Q: The target is a bacterial polymer-forming cytoskeletal protein: MANIGKSITLKGDLSGNEDLVIEGHIEGRVDLPNNQLTIGANGSCAAEVHAKTVVVVGKVTGNVTASERIEIQATGLVNGDVSAPRLIVQEGAVVNGSIEMGAKAKASQAAAAGASSGPVPIGEKKALA

The starting binder is an antibody Fv: VH: QVQLVQSGAEVKKPGASVKVSCKASGYTFTSYFINWMRQAPGQGLEWMGWIDPRSGRIKYADKFQGRVTFTLDTSISTAYMELSRLRSDDTAVYYCARSETGVNPFDYWGQGTLVTVSS VL: DVVMTQSPLSLPVTLGQPASISCRSSQSLQLHEDLNFLHWYLQKPGQSPQLLIYKASNRASGVPDRFSGSGSGTDFTLKISRVEAEDVGVYYCMQSFFSPLTFGQGTKLEIK

Modelled complex:
Amino acid sequence: MANIGKSITLKGDLSGNEDLVIEGHIEGRVDLPNNQLTIGANGSCAAEVHAKTVVVVGKVTGNVTASERIEIQATGLVNGDVSAPRLIVQEGAVVNGSIEMGAKAKASQAAAAGASSGPVPIGEKKALA
Amino acid sequence: QVQLVQSGAEVKKPGASVKVSCKASGYTFTSYFINWMRQAPGQGLEWMGWIDPRSGRIKYADKFQGRVTFTLDTSISTAYMELSRLRSDDTAVYYCARSETGVNPFDYWGQGTLVTVSS
Amino acid sequence: DVVMTQSPLSLPVTLGQPASISCRSSQSLQLHEDLNFLHWYLQKPGQSPQLLIYKASNRASGVPDRFSGSGSGTDFTLKISRVEAEDVGVYYCMQSFFSPLTFGQGTKLEIK
């Protein structure tokens, strides 16, 4: 498990294969496809966030995508859209944005992963038609 | 040198659709969002939404939901905005602009595309 | 929607004099003490908007140091220490913290 301490500010792309706790400030992108990201109580992200599991205790402004689960704890704040098969929102948590969960989140994430070259049919309804 | 080059001016009748293109060069197209704005003559700027070429995600401003469609052709680094059921008050200059994420400023803008809707 | 209110809307200025433009947000744009999602653009006559100041106080690349931004939370200010002829145009503030992204009404700066 890695930790970014509360005095650290990082701008850029953060990726890896470890669980990560952020108590500092991140701007840019976070990509932990096989691991848990925790934004701690002192942490903030202005980032596009992707992980296996995301736990928000602090603040995120940006879009949060998890392949398994997002948990927004009582003090957590997300300004942006969230997408995960499972979503836990504790009493007191705030999400200012759209929420996509369950089978729809799985389908949306699978479609994005599979359509890397050529035109992407963006904003269209799921592959229903 | 980062550049966003938009398609040329268009004249449309009410009820028609318009599709504006925005061709990006000088950077990795999938690393930045494309935002769309418009500006009616003599008026301020209005955000229409963004598209993320990396994830394929889109956000439309509620005002345009149901009338606007954003698409991409990543093979030619081009974004498209289509606005349907045009009205006279859709007459505006339409801009594309890039941003690092959906919460970042617009550091490079296209030159704008005038769309005139007249009967 | 977050309302961005600029003042003044019209700003005639004598060359070489300072100018100041206010932008007020209906909600706080602050993520933490040094990070506010408020940006300033200049649209010169006949041109596309160009980024001047991002995240309240950071000058964009190529922007002269006579431009400065300040403020936090809901109240923000753009200052020009000595107005030059090339500064003529419409100035917009924009917030990117909440969706939809919203602009102020614009401040038209003119040389009088």

Where do they meet?

A: Mostly along the target's strands. The heavy chain reaches target R29, E48 and N63 and forms salt bridges with D81 and E100. The light chain lays mainly hydrophobic side chains over target A46, T61 and their neighbours. Numbering is sequential along each chain, with no antibody scheme. Every structure and binding outcome here comes from computation rather than experiment.

Q: Call the best design so far the parent. Is the heavy R54L mutant predicted to bind better than its parent?

A: No, it is predicted to be a far poorer binder. In CDR-H2, the arginine lies against target R29 despite their like charges. Leucine keeps that contact without the repulsion, and in a shifted pose heavy D52 pairs with target R29 while heavy T101 meets target G28. These changes look favorable, so the contacts do not explain the loss.

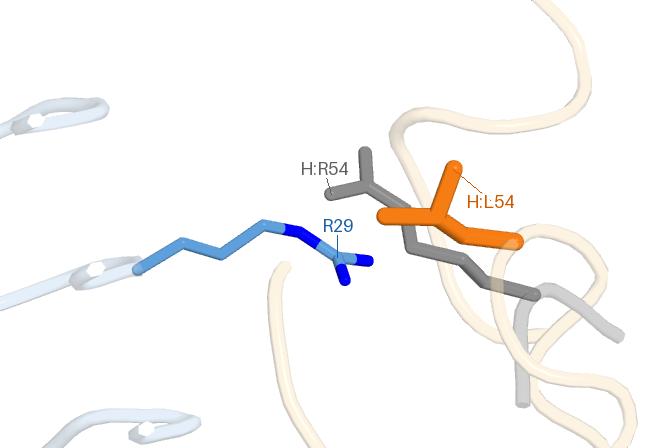
Heavy R54L beside target R29, with the old side chain gray, the new one orange and the target's residues blue. Only one of the repeated predictions is pictured each time, with dashes for its possible hydrogen bonds; the description keeps to bonds found in a majority of the models.

Q: How do heavy T30S, E100R and T101I together look for binding?

A: Promising: predicted binding improves, and this mutant becomes the parent. In CDR-H3, heavy E100 has a backbone hydrogen bond to target R29, whereas arginine forms a salt bridge with target D13. Isoleucine extends the threonine's contact with target E48 to A47, and the CDR-H1 serine only grazes target R29. The pose shifts, adding salt bridges from heavy D52 to target R29 and heavy R54 to target D13, while heavy S31 and light L35 lose contacts. Better charge matching may be responsible, but no replacement can be credited alone.

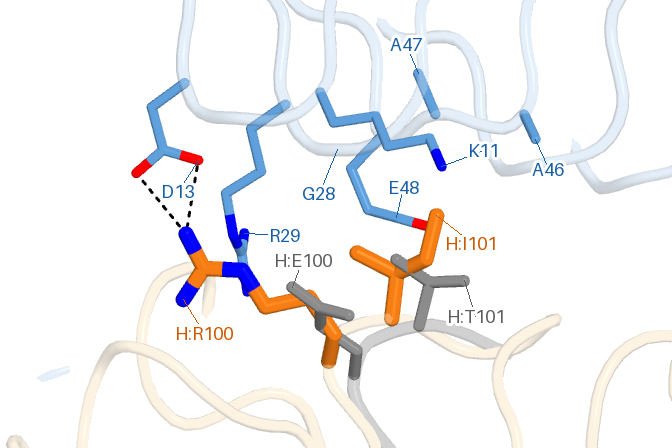
Heavy T101I and E100R, with target residues including D13, R29, A47 and E48.

Q: Does light F97L sacrifice predicted binding strength?

A: Yes, a great deal of predicted strength is sacrificed. This CDR-L3 phenylalanine rests against target T61 and N79. Leucine keeps only T61, and the pose moves, suggesting that the broad ring is needed to span both.

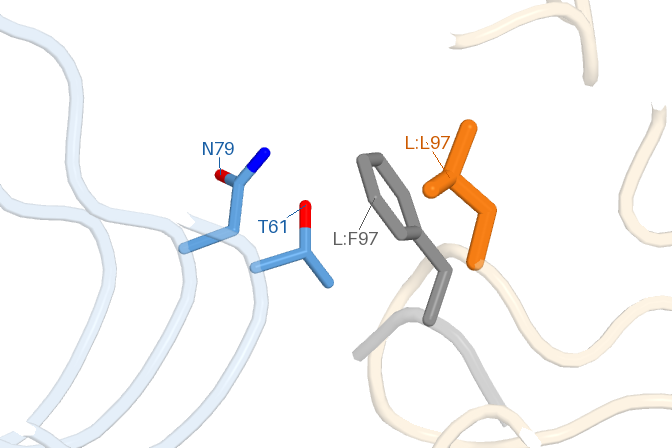
Light F97L with target T61 and N79.

Q: Describe the change in predicted affinity resulting from heavy R57N.

A: Predicted affinity holds steady, and the parent stays. In this parent the CDR-H2 arginine only brushes target T65, S83 and A112, and asparagine still brushes T65, so there seems to be little to lose.

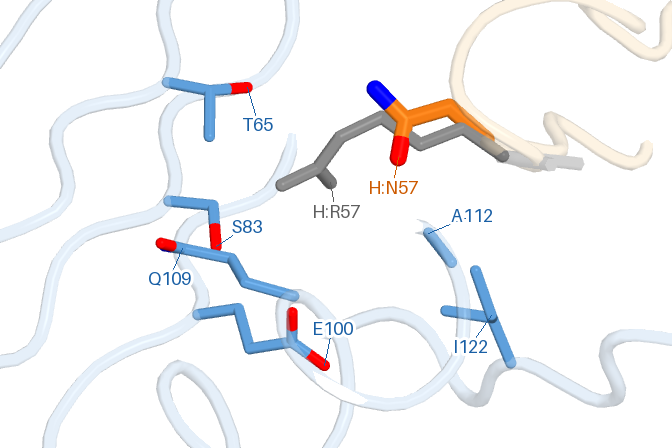
Heavy R57N, with target residues including T65, S83, E100 and A112.

Q: Is the heavy S55Y version expected to bind better than the parent?

A: No, they are predicted to be on par, so serine stays. It sits in CDR-H2, skimming A112, A113 and S116 on a target helix. Tyrosine instead hydrogen-bonds to target D31 and leans on H50, while heavy R57 gains contact with target N63. The added contacts bring no clear benefit.

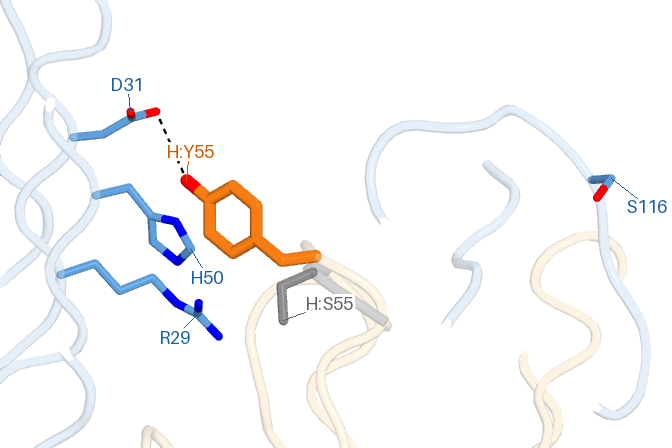
Heavy S55Y with target R29, D31, H50 and S116.

Q: How does light L31Y look for binding?

A: Poor; modelled binding deteriorates. The CDR-L1 leucine sits against target S44, K59 and T61. Tyrosine covers target S44, C45, A46 and T61 and hydrogen-bonds to the C45 backbone, but gives up K59. Light F37 also loses target A46, and heavy R100 comes near the like-charged target R29. Possibly satisfying the hydroxyl holds the ring in a less useful position.

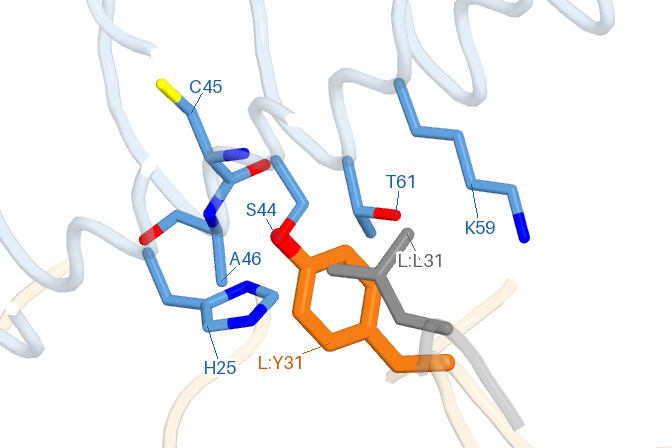
Light L31Y with target H25, S44, C45, A46, K59 and T61.

Q: Does heavy S55V cost any predicted binding strength?

A: No, predicted strength is preserved, though the replacement is not carried forward. Serine's faint contacts with the target helix shrink to a faint one between valine and target A112. With tyrosine also neutral, this position appears tolerant.

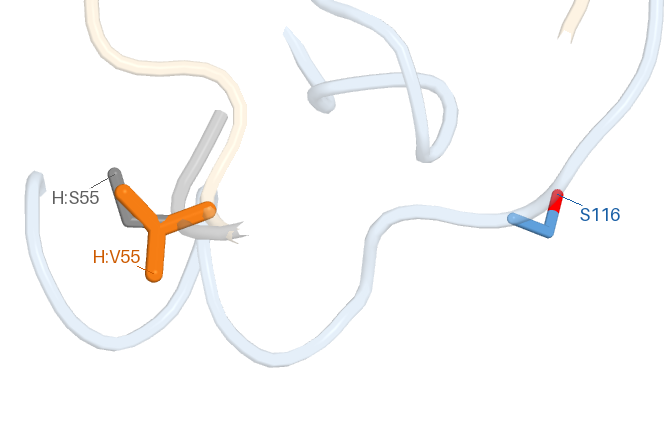
Heavy S55V with target S116.

Q: What happens to predicted affinity with heavy D52R?

A: Predicted affinity falls sharply. The CDR-H2 aspartate pairs with target R29 but lies near the like-charged target E48. Arginine pairs with E48 instead, and the pose shifts. Heavy S31 and R57 gain polar contacts, but heavy F33 loses target E48, heavy W50 loses target N63, and heavy R54 loses its bridge to target D13. The negative charge probably helps seat an arginine-rich binder surface beside target R29.

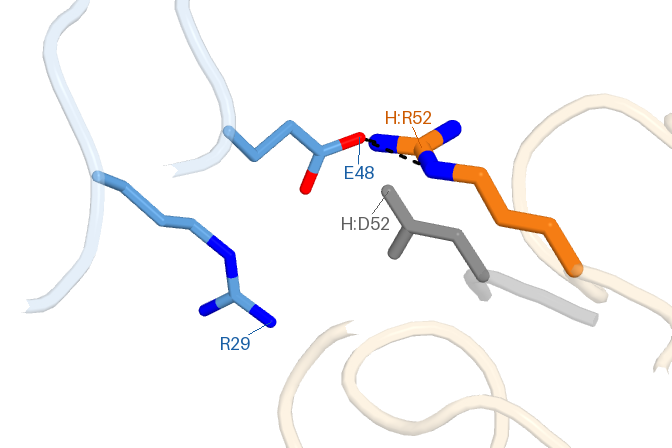
Heavy D52R with target R29 and E48.

Q: Is a mutant with heavy P53A, heavy V103P and light H32I predicted to be a better binder than the parent?

A: No, it is predicted to be poorer. Locally little changes: heavy position 53 in CDR-H2 loses a glancing contact with target S116, heavy 103 in CDR-H3 still meets target T61, and light 32 in CDR-L1 still meets target H25. However, the pose moves, and heavy D52, R54 and R100 lose their salt bridges to target R29 or D13. That may explain the decline, though it cannot be traced to one replacement.

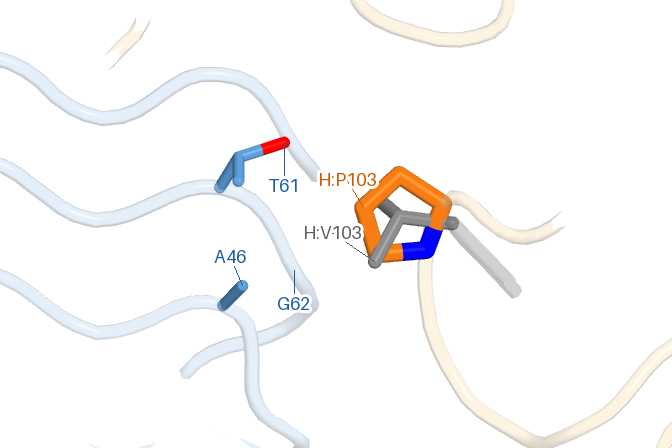
Heavy V103P with target A46, T61 and G62.

Q: How does the combination of heavy S30D, light F37N and light K55N look?

A: Very poor; computed binding deteriorates greatly. Light F37 in CDR-L1 lies against target A46 and T61, and light K55 in CDR-L2 forms a salt bridge with target E27. Neither asparagine keeps a consistent contact, and the pose shifts. Heavy position 30 just grazes target R29 either way. The light-chain losses are the likelier cause, but their effects are not separated.

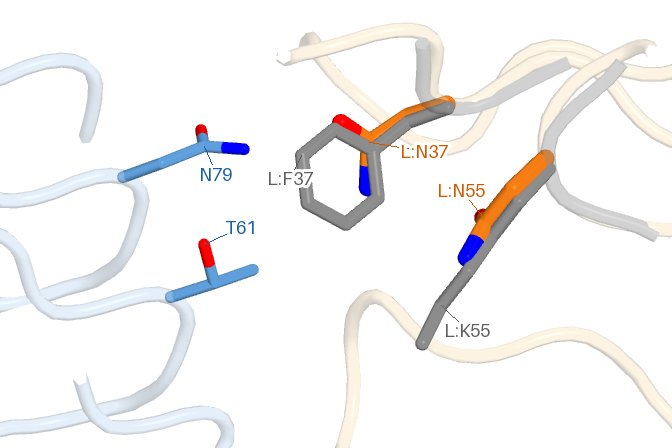
Light F37N and K55N with target T61 and N79, the old binder laid onto the new pose.

Q: Does light L31F sacrifice predicted binding strength?

A: No, predicted strength improves, and this mutant becomes the parent. Phenylalanine keeps leucine's contacts with target S44, K59 and T61, adds C45, A46 and V60, and makes a backbone hydrogen bond to target K59. Elsewhere, heavy R57, heavy D73 and light H32 gain contacts, while heavy V103 loses target T61 and light F37 loses target A46. A flat ring apparently suits this patch, and the comparison with tyrosine points to the hydroxyl as that mutant's problem.

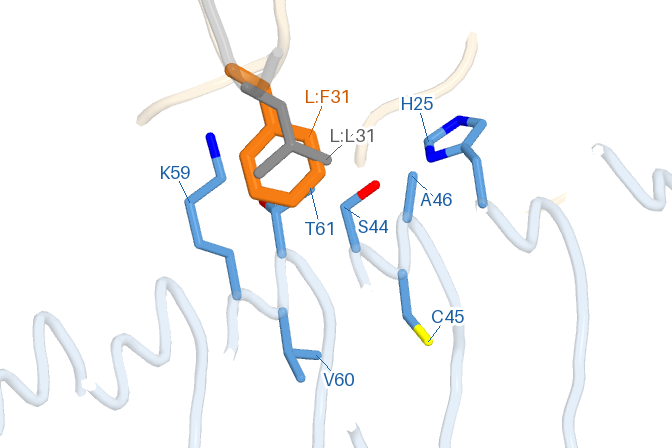
Light L31F with target H25, S44, C45, A46, K59, V60 and T61.

Q: Describe how predicted affinity responds to heavy G102S.

A: Predicted affinity rises, making this the new parent. The CDR-H3 glycine has no consistent target contact. Serine hydrogen-bonds to target E48 and N63 and adds a backbone hydrogen bond to E48. Heavy D52 is no longer close to that glutamate, and heavy K59 and I101 gain contacts, although heavy R57 loses some. A small hydroxyl side chain seems well placed to satisfy these polar target groups.

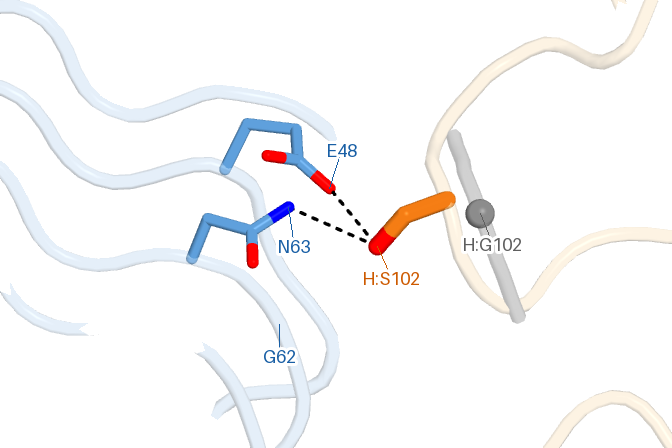
Heavy G102S with target E48, G62 and N63.

Q: With heavy W50R, heavy P53T and light F97K, is the binder expected to beat the parent?

A: No, it is expected to bind far more poorly. In CDR-H2, heavy W50 rests on target N63, which arginine hardly reaches, and threonine loses the proline's faint contact with target S116. Light K97 keeps the backbone hydrogen bond to target N79 but loses the ring's packing against T61 and N79. Heavy D52 is also near target E48 again. Trading aromatic surfaces for flexible, charged chains plausibly does the damage, though each replacement's share is unknown.

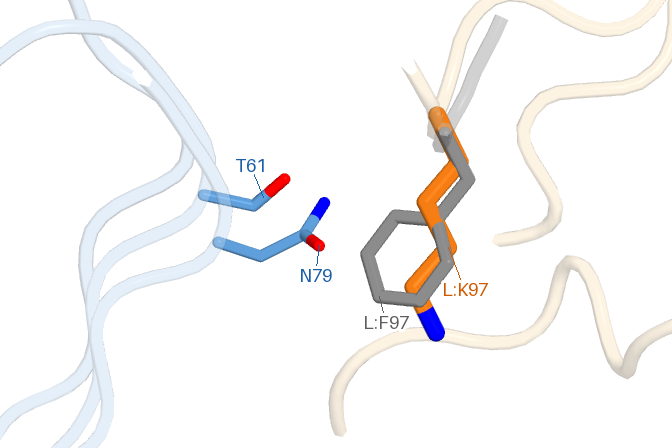
Light F97K with target T61 and N79.

Q: How does light F98T look for binding?

A: Unremarkable, with predicted binding about unchanged and the parent retained. This CDR-L3 ring only skims target N79 and N96, and threonine still skims N79. Unlike its neighbour light F97, it appears to contribute little.

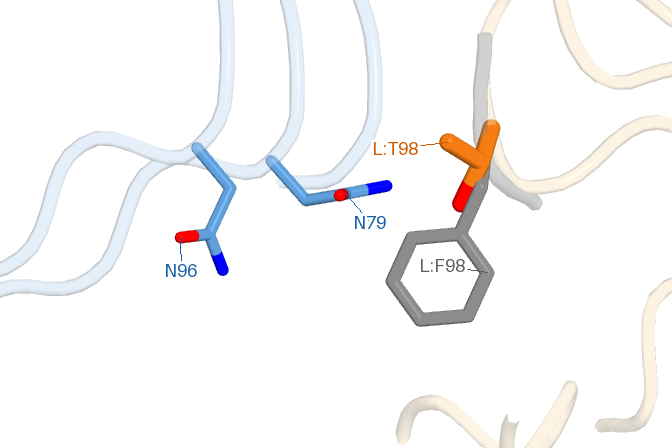
Light F98T with target N79 and N96.

Q: Do heavy G56V, light F31W and light F97N together sacrifice predicted strength?

A: Yes, the predicted loss is large. The pose shifts, and tryptophan leaves the phenylalanine's patch for target L77, V78, N79, V94 and N96. Light N97 hydrogen-bonds to target N79 and N96 but no longer covers T61. In CDR-H2, valine settles against target A115, where glycine only brushes the helix, and heavy W50 loses target N63. Tryptophan may be too large for the original patch, but losing the light F97 ring could matter as much.

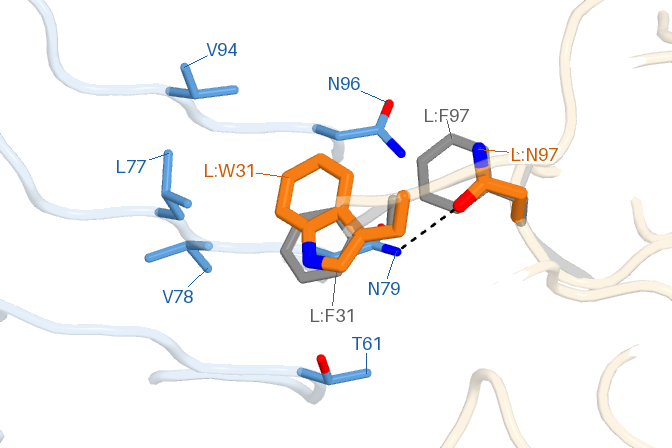
Light F31W and F97N with target T61, L77, V78, N79, V94 and N96, the old binder laid onto the new pose.

Q: Which design comes out best overall?

A: The one carrying heavy T30S, E100R, T101I and G102S with light L31F. It is predicted to bind far better than the start, and its interface is modelled with confidence.

Its sequence is: VH: QVQLVQSGAEVKKPGASVKVSCKASGYTFSSYFINWMRQAPGQGLEWMGWIDPRSGRIKYADKFQGRVTFTLDTSISTAYMELSRLRSDDTAVYYCARSRISVNPFDYWGQGTLVTVSS VL: DVVMTQSPLSLPVTLGQPASISCRSSQSLQFHEDLNFLHWYLQKPGQSPQLLIYKASNRASGVPDRFSGSGSGTDFTLKISRVEAEDVGVYYCMQSFFSPLTFGQGTKLEIK

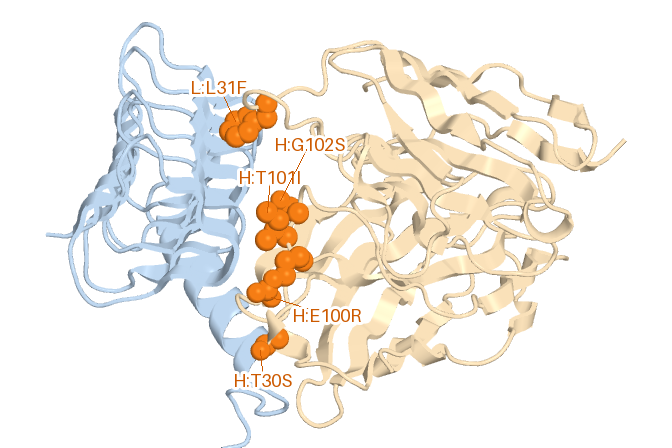
The whole final complex, with the target pale blue, the binder pale orange and the side chains that differ from the start as orange spheres.

Q: What does this target want from a binder?

A: On the light chain, the predictions favor phenylalanine at both 31 and 97, covering the strand surface around target A46, T61 and N79. Light F37 and the bridge from light K55 to target E27 also look worth keeping, though that evidence comes from a combined mutant.

On the heavy chain, they favor matched charges and hydrogen bonds: aspartate at 52 for target R29, arginine at 54 for target D13 and D31, and serine at 102 for target E48 and N63. Heavy R100 facing target D13, hydrophobic heavy I101 and aromatic heavy W50 are supported only by grouped replacements. Heavy 55, heavy 57 and light 98 tolerate the alternatives tried, without gain.

The predictions argue against reversing the charge of heavy D52, swapping heavy R54 for leucine, removing the ring at light 97 or adding a hydroxyl to the ring at light 31. They also favor care with the existing pose, since most mutants that shift it fare worse, even when they gain new contacts.